The target is the auto-transporter adhesin head GIN domain-containing protein from Hydrogenobacter.

Target sequence: MKRVLFLFSLFLLSMAEPVKLSKNIHIKVIDAEGITHHLRGISCNGRDYLKVSEGSIEYSIPFESIKHIKVLSQKEGILDINVELTNGIERRISVSANTYCTSQSELGKASFYIKDVRDIFIEKGEQR

Starting nanobody, numbered sequentially along the chain: QVQLVESGGGSVQPGESLRLSCQASGRFASLHIMAWYRQAPGKQRELVARITSVRVIIYGDSAWGRFTISRDNTRNTVYLQMTSLNVEDTAVYYCNGRRYLDRDHTIGVDYWGRGTQVTVSS

Backbone model:
Amino acid sequence: MKRVLFLFSLFLLSMAEPVKLSKNIHIKVIDAEGITHHLRGISCNGRDYLKVSEGSIEYSIPFESIKHIKVLSQKEGILDINVELTNGIERRISVSANTYCTSQSELGKASFYIKDVRDIFIEKGEQR
Amino acid sequence: QVQLVESGGGSVQPGESLRLSCQASGRFASLHIMAWYRQAPGKQRELVARITSVRVIIYGDSAWGRFTISRDNTRNTVYLQMTSLNVEDTAVYYCNGRRYLDRDHTIGVDYWGRGTQVTVSS
């Protein structure tokens, strides 16, 4: 009985709690129609990292290590993206087109699928 | 010239759901941004939810977790699915749309509907 309640409580807490966003990450999203969105923080699929694949290997890249994501193409639910890291390394890798991200704007909480954006520029800042 | 017509408002009890619709018509009815705002008596109008034509979404704090905005670009229609309504959601809900005149999206024209009343009371 207690374990069942614990499992239900974890499920409810996971569904009810706001996604934790890093306040010191500033992003500029250019959507697929070319509209620019200025946002703070980013979380995708509830995580503070981007889950990507290169061949048979999956990687988790913290958003704090990413400078720029450029969406190149999409086929069958997989996005081909270019990721530029803060150390200057660039990699062409894959991510699920159904990657769902949330962020914060001046008007409220923002959400988008990565497949619906063109660019995400990420800066680590203390203040604006 | 664009006209926005809201529908789906009404009276409900706390905990119930409503779905609002707003259809844009006229020349240039394919708007870059569609949104729902609301204004309760004695309060400032506030953003409920905003959606671009490519489904980048912003929810106001009062809507997050309870309301879902969506749009059908072929029908030039935006929807607001409201769930778990409470008395503080009582307001006139306004459809808003924005069309940008320039390719850099720096000059916009806003259009407003006349609003639809939503009343939540026991």

All structures here are computed, and every gain or loss of binding is a prediction rather than a measurement.

## Round 1: Positions 53 and 54

Ser53Asn + Val54Tyr alters the binder's CDR2, where Ser53 hydrogen-bonds to target Glu33 and Val54 rests against target Asp31, Ala32 and Glu33. With both in place, predicted binding is far weaker than for the starting design, which remains the incumbent. No reliable bound structure emerges. Tyrosine may crowd the target loop, but either substitution could be responsible.

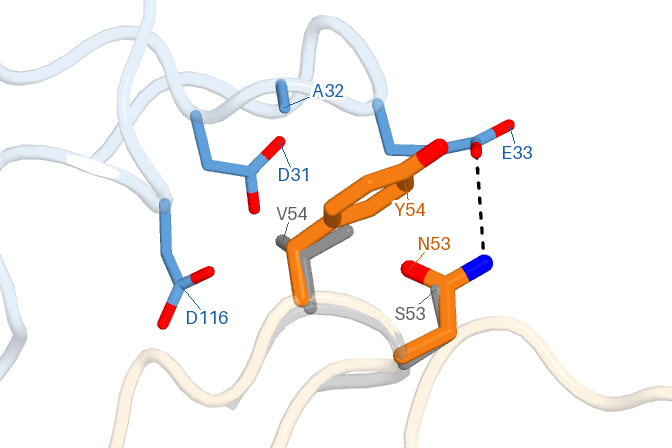
Ser53Asn + Val54Tyr near target Asp31, Ala32, Glu33 and Asp116, with old side chains gray, new ones orange and target residues blue. These views use one predicted model apiece and draw its polar contacts as dashes; the discussion ignores those that don't recur across predictions.

## Round 2: Position 53

Ser53Tyr replaces the serine that hydrogen-bonds to target Glu33. Introducing it sharply lowers predicted affinity, and the incumbent stays. The complex cannot be modelled with confidence, perhaps because a broad, rigid ring fits poorly beside this acidic loop residue.

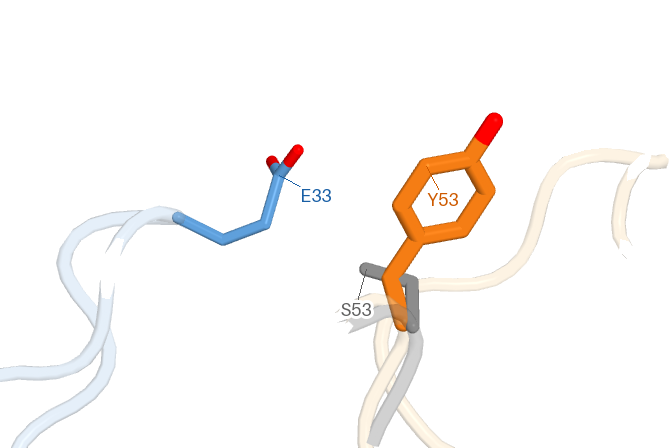
Ser53Tyr beside target Glu33.

## Round 3: Positions 53 and 59

Ser53Ala + Tyr59Ala changes Glu33's hydrogen-bond partner and a binder residue whose backbone bonds to that of target Lys109. The binder with this pair should bind more avidly than the incumbent, and takes its place. Ala53 only grazes Glu33, while Ala59 keeps the backbone bond. Neither the serine hydroxyl nor the tyrosine ring appears essential, though the contacts do not explain the gain or assign it to one substitution.

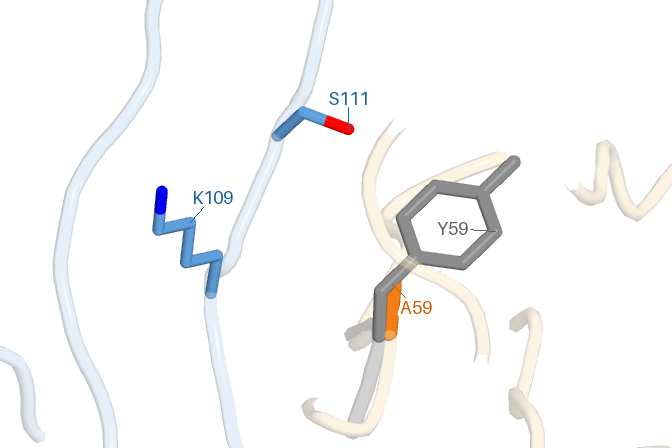
Tyr59Ala with target Lys109 and Ser111.

## Round 4: Positions 102 and 105

Asp102Asn + His105Phe lies in the binder's CDR3. Asp102 has no lasting contact with the target, and His105 lies against target Gly34 and Ile35. If both were made, binding would probably improve, so the pair is carried forward. Asn102 still has no steady partner, while Phe105 keeps both contacts and adds Glu33. A more hydrophobic ring plausibly suits the exposed glycine and isoleucine, but removing the charge at 102 may also contribute.

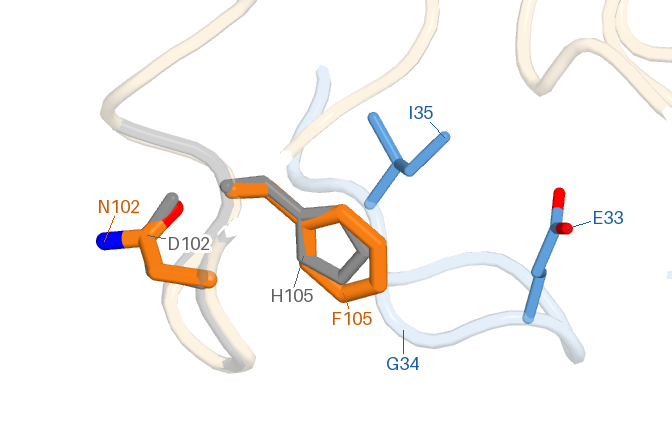
Asp102Asn + His105Phe near target Glu33, Gly34 and Ile35.

## Round 5: Positions 56 and 105

Val56Gln + Phe105Leu replaces a valine touching target Asp31, His37 and Phe112, and the ring covering Glu33, Gly34 and Ile35. Against the incumbent, the pair is predicted to leave a much poorer binder, and is dropped. No dependable pose is found. A polar amide may disrupt the packing at 56, or leucine may cover too little at 105.

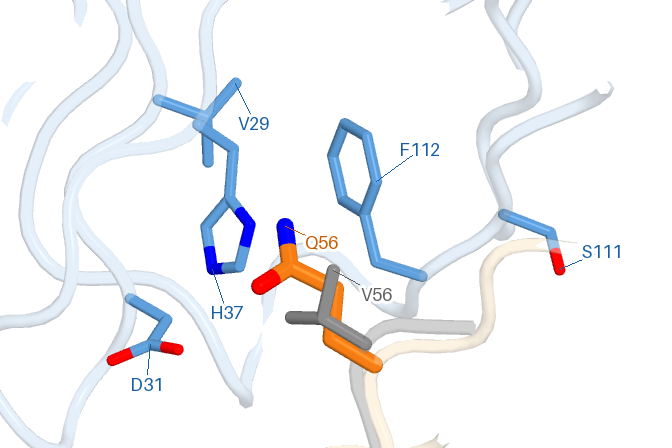
Val56Gln laid onto the earlier design's pose, with target Asp31, His37 and Phe112.

## Round 6: Positions 57 and 58

Ile57Arg + Ile58Leu sits where CDR2 runs alongside a target strand. Ile57 makes a backbone hydrogen bond with target Ser111, and Ile58 packs against Leu107, Gly108 and Ala110. Per the model, the pair probably impairs recognition, and the incumbent holds. Arg57 keeps the backbone bond, and Leu58 keeps its neighbours and adds Lys109. The contacts therefore leave the loss unexplained; a subtler change of fit is possible.

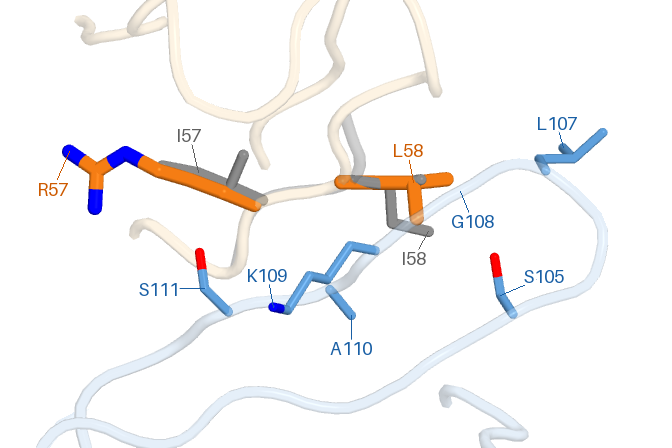
Ile57Arg + Ile58Leu along target Leu107, Gly108, Lys109, Ala110 and Ser111.

## Round 7: Position 59

Ala59Gly removes the methyl group from the binder residue that pairs, backbone to backbone, with target Lys109. With glycine in place, modelled binding is far weaker than for the incumbent, so alanine stays. The hydrogen bond survives. Glycine's flexibility probably makes this segment costlier to hold in position, a penalty that neither alanine nor tyrosine would pay.

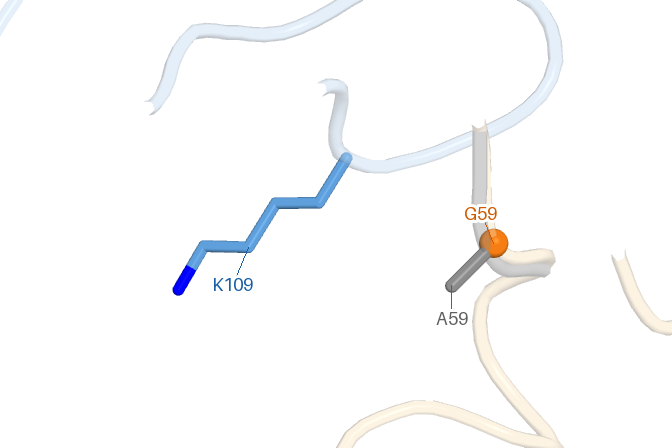
Ala59Gly beside target Lys109.

## Round 8: Positions 57 and 105

Ile57Leu + Phe105Met changes the backbone partner of target Ser111 and the ring over target Glu33, Gly34 and Ile35. Introducing the pair greatly lowers predicted affinity, and it is not kept. Leu57 retains the backbone bond, but Met105 touches only Ile35, which the binder's Ile33 now also contacts. Together with round 5, this suggests that position 105 benefits from a flat ring, although neither round changes it alone.

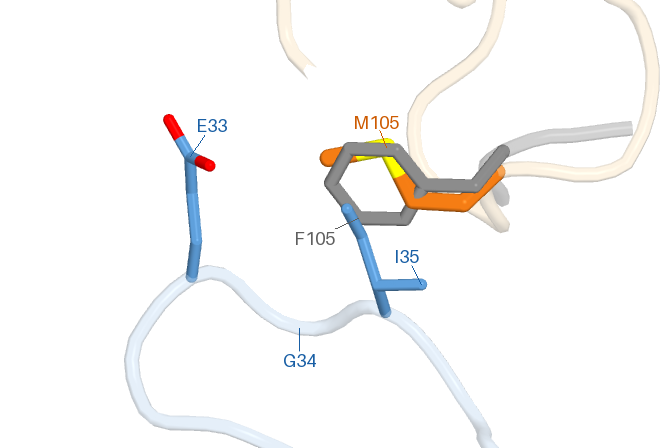
Phe105Met with target Glu33, Gly34 and Ile35.

## Round 9: Positions 52 and 54

Thr52Leu + Val54Glu replaces a threonine that just brushes target Asp31 and His37, and the valine now resting on Asp31 and Glu33. The resulting binder should bind far less avidly than the incumbent, which is retained. Its placement on the target is uncertain. Repulsion between Glu54 and the two target carboxylates is a plausible cause, though leucine's share is unknown.

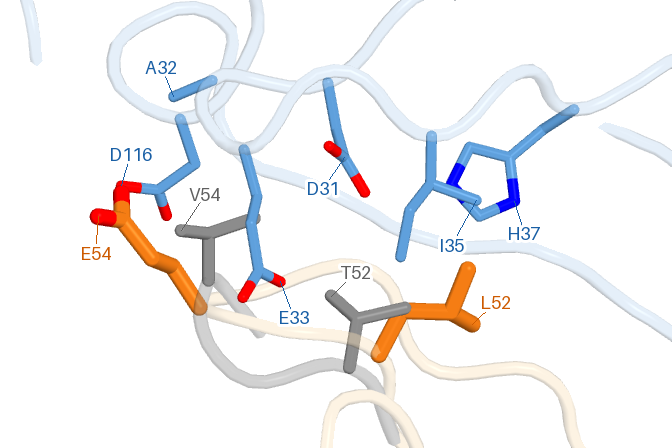
Thr52Leu + Val54Glu laid onto the earlier design's pose, with target Asp31, Glu33, Ile35 and His37.

## Round 10: Positions 57 and 58

Ile57Val + Ile58Leu changes the isoleucine bonded to target Ser111 and the one packed on Leu107, Gly108 and Ala110. If these substitutions were made, binding would probably be severely compromised, so both isoleucines stay. Val57 holds the backbone bond, and Leu58 again adds Lys109. The loss exceeds that of round 6, which differs only in having arginine at 57. That side chain thus seems to matter, for reasons the contacts do not reveal.

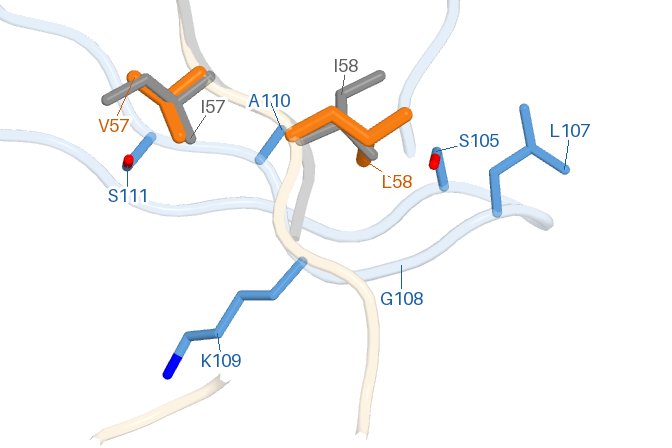
Ile57Val + Ile58Leu along target Leu107, Gly108, Lys109, Ala110 and Ser111.

## Round 11: Position 54

Val54Ile adds one carbon to the binder side chain lying against target Asp31 and Glu33. Against the incumbent, it is predicted to give a much poorer binder, and valine is kept. No trustworthy pose results. Tyrosine, glutamate and isoleucine are all larger than valine and all appear in variants that lose the pose, which suggests there is little spare room here.

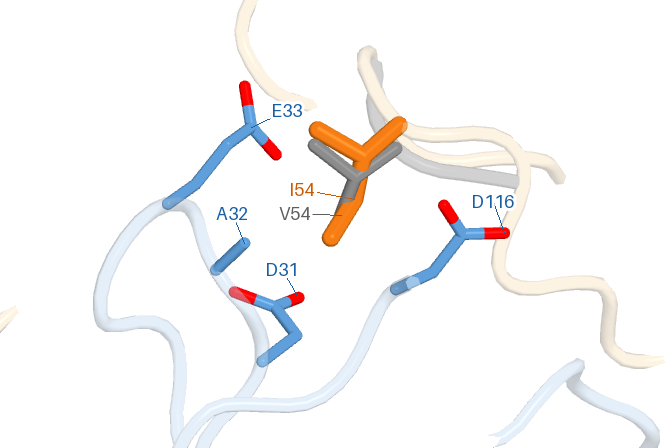
Val54Ile near target Asp31, Ala32, Glu33 and Asp116.

## Round 12: Position 52

Thr52Tyr enlarges a binder residue that makes only glancing contact with target Asp31 and His37. Per the model, it probably enhances recognition, and the variant becomes the incumbent. Tyr52 packs against target Ile35 and His37. The binder's His32 also gains contact with Ile35, while its Val56 loses Asp31. The ring likely covers a surface that threonine is too short to reach.

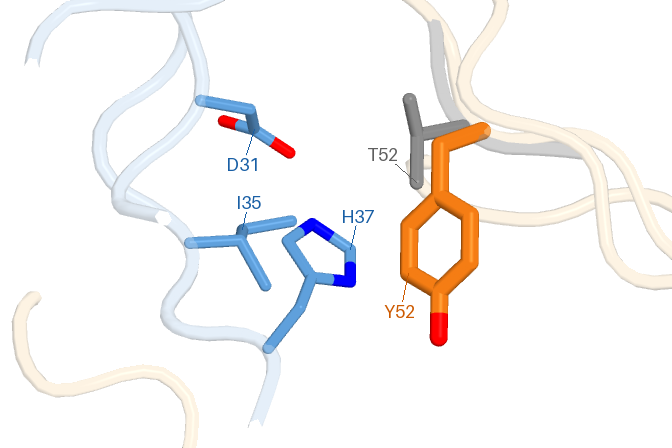
Thr52Tyr with target Asp31, Ile35 and His37.

## Round 13: Position 52

Tyr52Lys exchanges the ring on target Ile35 and His37 for a flexible, positively charged chain. With lysine in place, predicted binding is much weaker than for the incumbent, so tyrosine remains. The model finds no convincing bound arrangement. Despite the acidic target residues nearby, this spot appears to reward aromatic packing over positive charge.

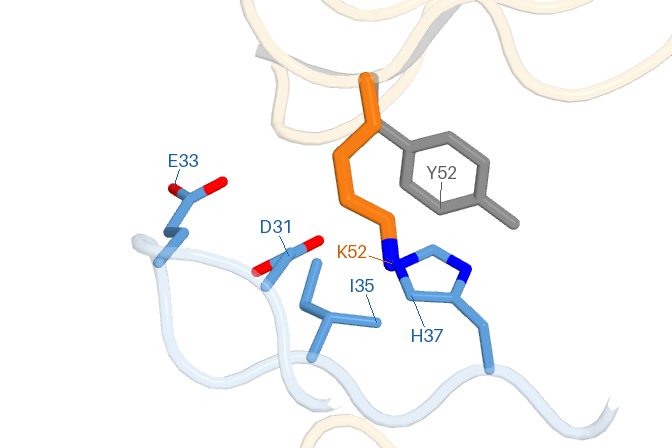
Tyr52Lys laid onto the earlier design's pose, with target Asp31, Glu33, Ile35 and His37.

## Round 14: Positions 52 and 58

Tyr52Glu + Ile58Gln replaces the ring on target Ile35 and His37 and the isoleucine on Leu107, Gly108 and Ala110. Introducing the pair steeply lowers expected affinity, leaving the incumbent unchanged. Again the pose is unresolved. Both substitutions bring polar groups to largely nonpolar contacts, and Glu52 would sit near target Asp31, so either could account for the loss.

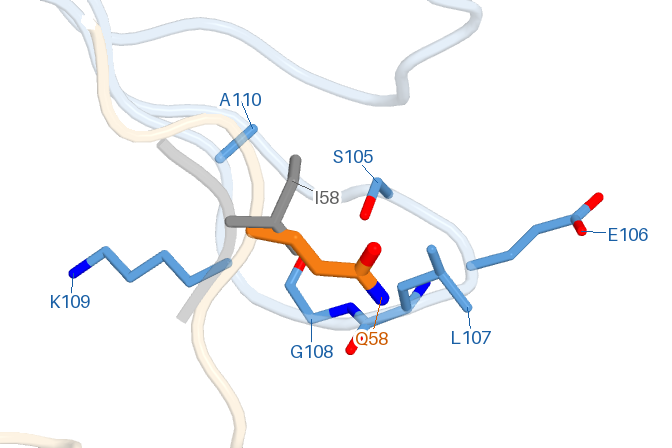
Ile58Gln laid onto the earlier design's pose, with target Leu107, Gly108 and Ala110.

## Round 15: Position 53

Ala53Arg lengthens a binder side chain that scarcely reaches target Glu33. The binder with arginine should bind more avidly than the incumbent, and replaces it. Arg53 packs against Glu33 and forms a salt bridge with it. Size alone therefore seems not to explain round 2: a flexible chain can probably bend to meet the carboxylate with an opposite charge, which tyrosine cannot do.

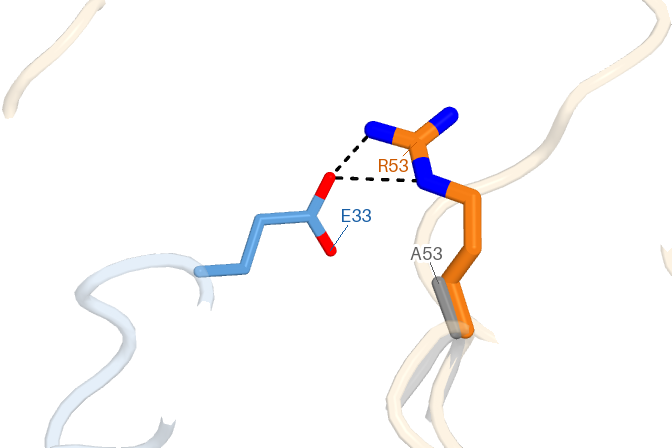
Ala53Arg beside target Glu33.

## What the predictions favor

The best design carries Thr52Tyr + Ser53Arg + Tyr59Ala + Asp102Asn + His105Phe. It is predicted to bind far better than the starting nanobody, with a confidently modelled interface.

Final sequence: QVQLVESGGGSVQPGESLRLSCQASGRFASLHIMAWYRQAPGKQRELVARIYRVRVIIAGDSAWGRFTISRDNTRNTVYLQMTSLNVEDTAVYYCNGRRYLNRDFTIGVDYWGRGTQVTVSS

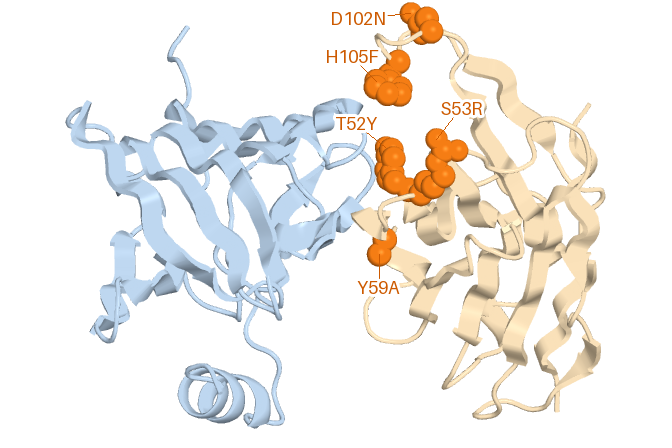
The final complex, with the target pale blue, the binder pale orange and side chains that differ from the start as orange spheres.

Along the target stretch from Asp31 to His37, the predictions favor aromatic packing and one well-placed positive charge. Binder Tyr52 covers Ile35 and His37, and Arg53 pairs with Glu33; each gain is isolated by a single substitution. In CDR3, Tyr100 also touches Ile35, and Phe105 spans Glu33 to Ile35, though its benefit is seen only alongside Asn102. Compact valines suit binder position 54, against the loop, and position 56, against His37.

Along the target stretch from Leu107 to Ser111, they favor a firm backbone pairing, with binder Ile57 bonded to Ser111 and Ala59 to Lys109. Ile58 supplies nonpolar packing on Leu107, Gly108 and Ala110, and framework Trp64 rests on Lys109.

The clearest substitutions to avoid are lysine at 52, tyrosine at 53, isoleucine at 54 and glycine at 59. Paired substitutions also argue, less directly, against acids at 52 or 54, glutamine at 56, replacing either isoleucine at 57 and 58, and losing the ring at 105.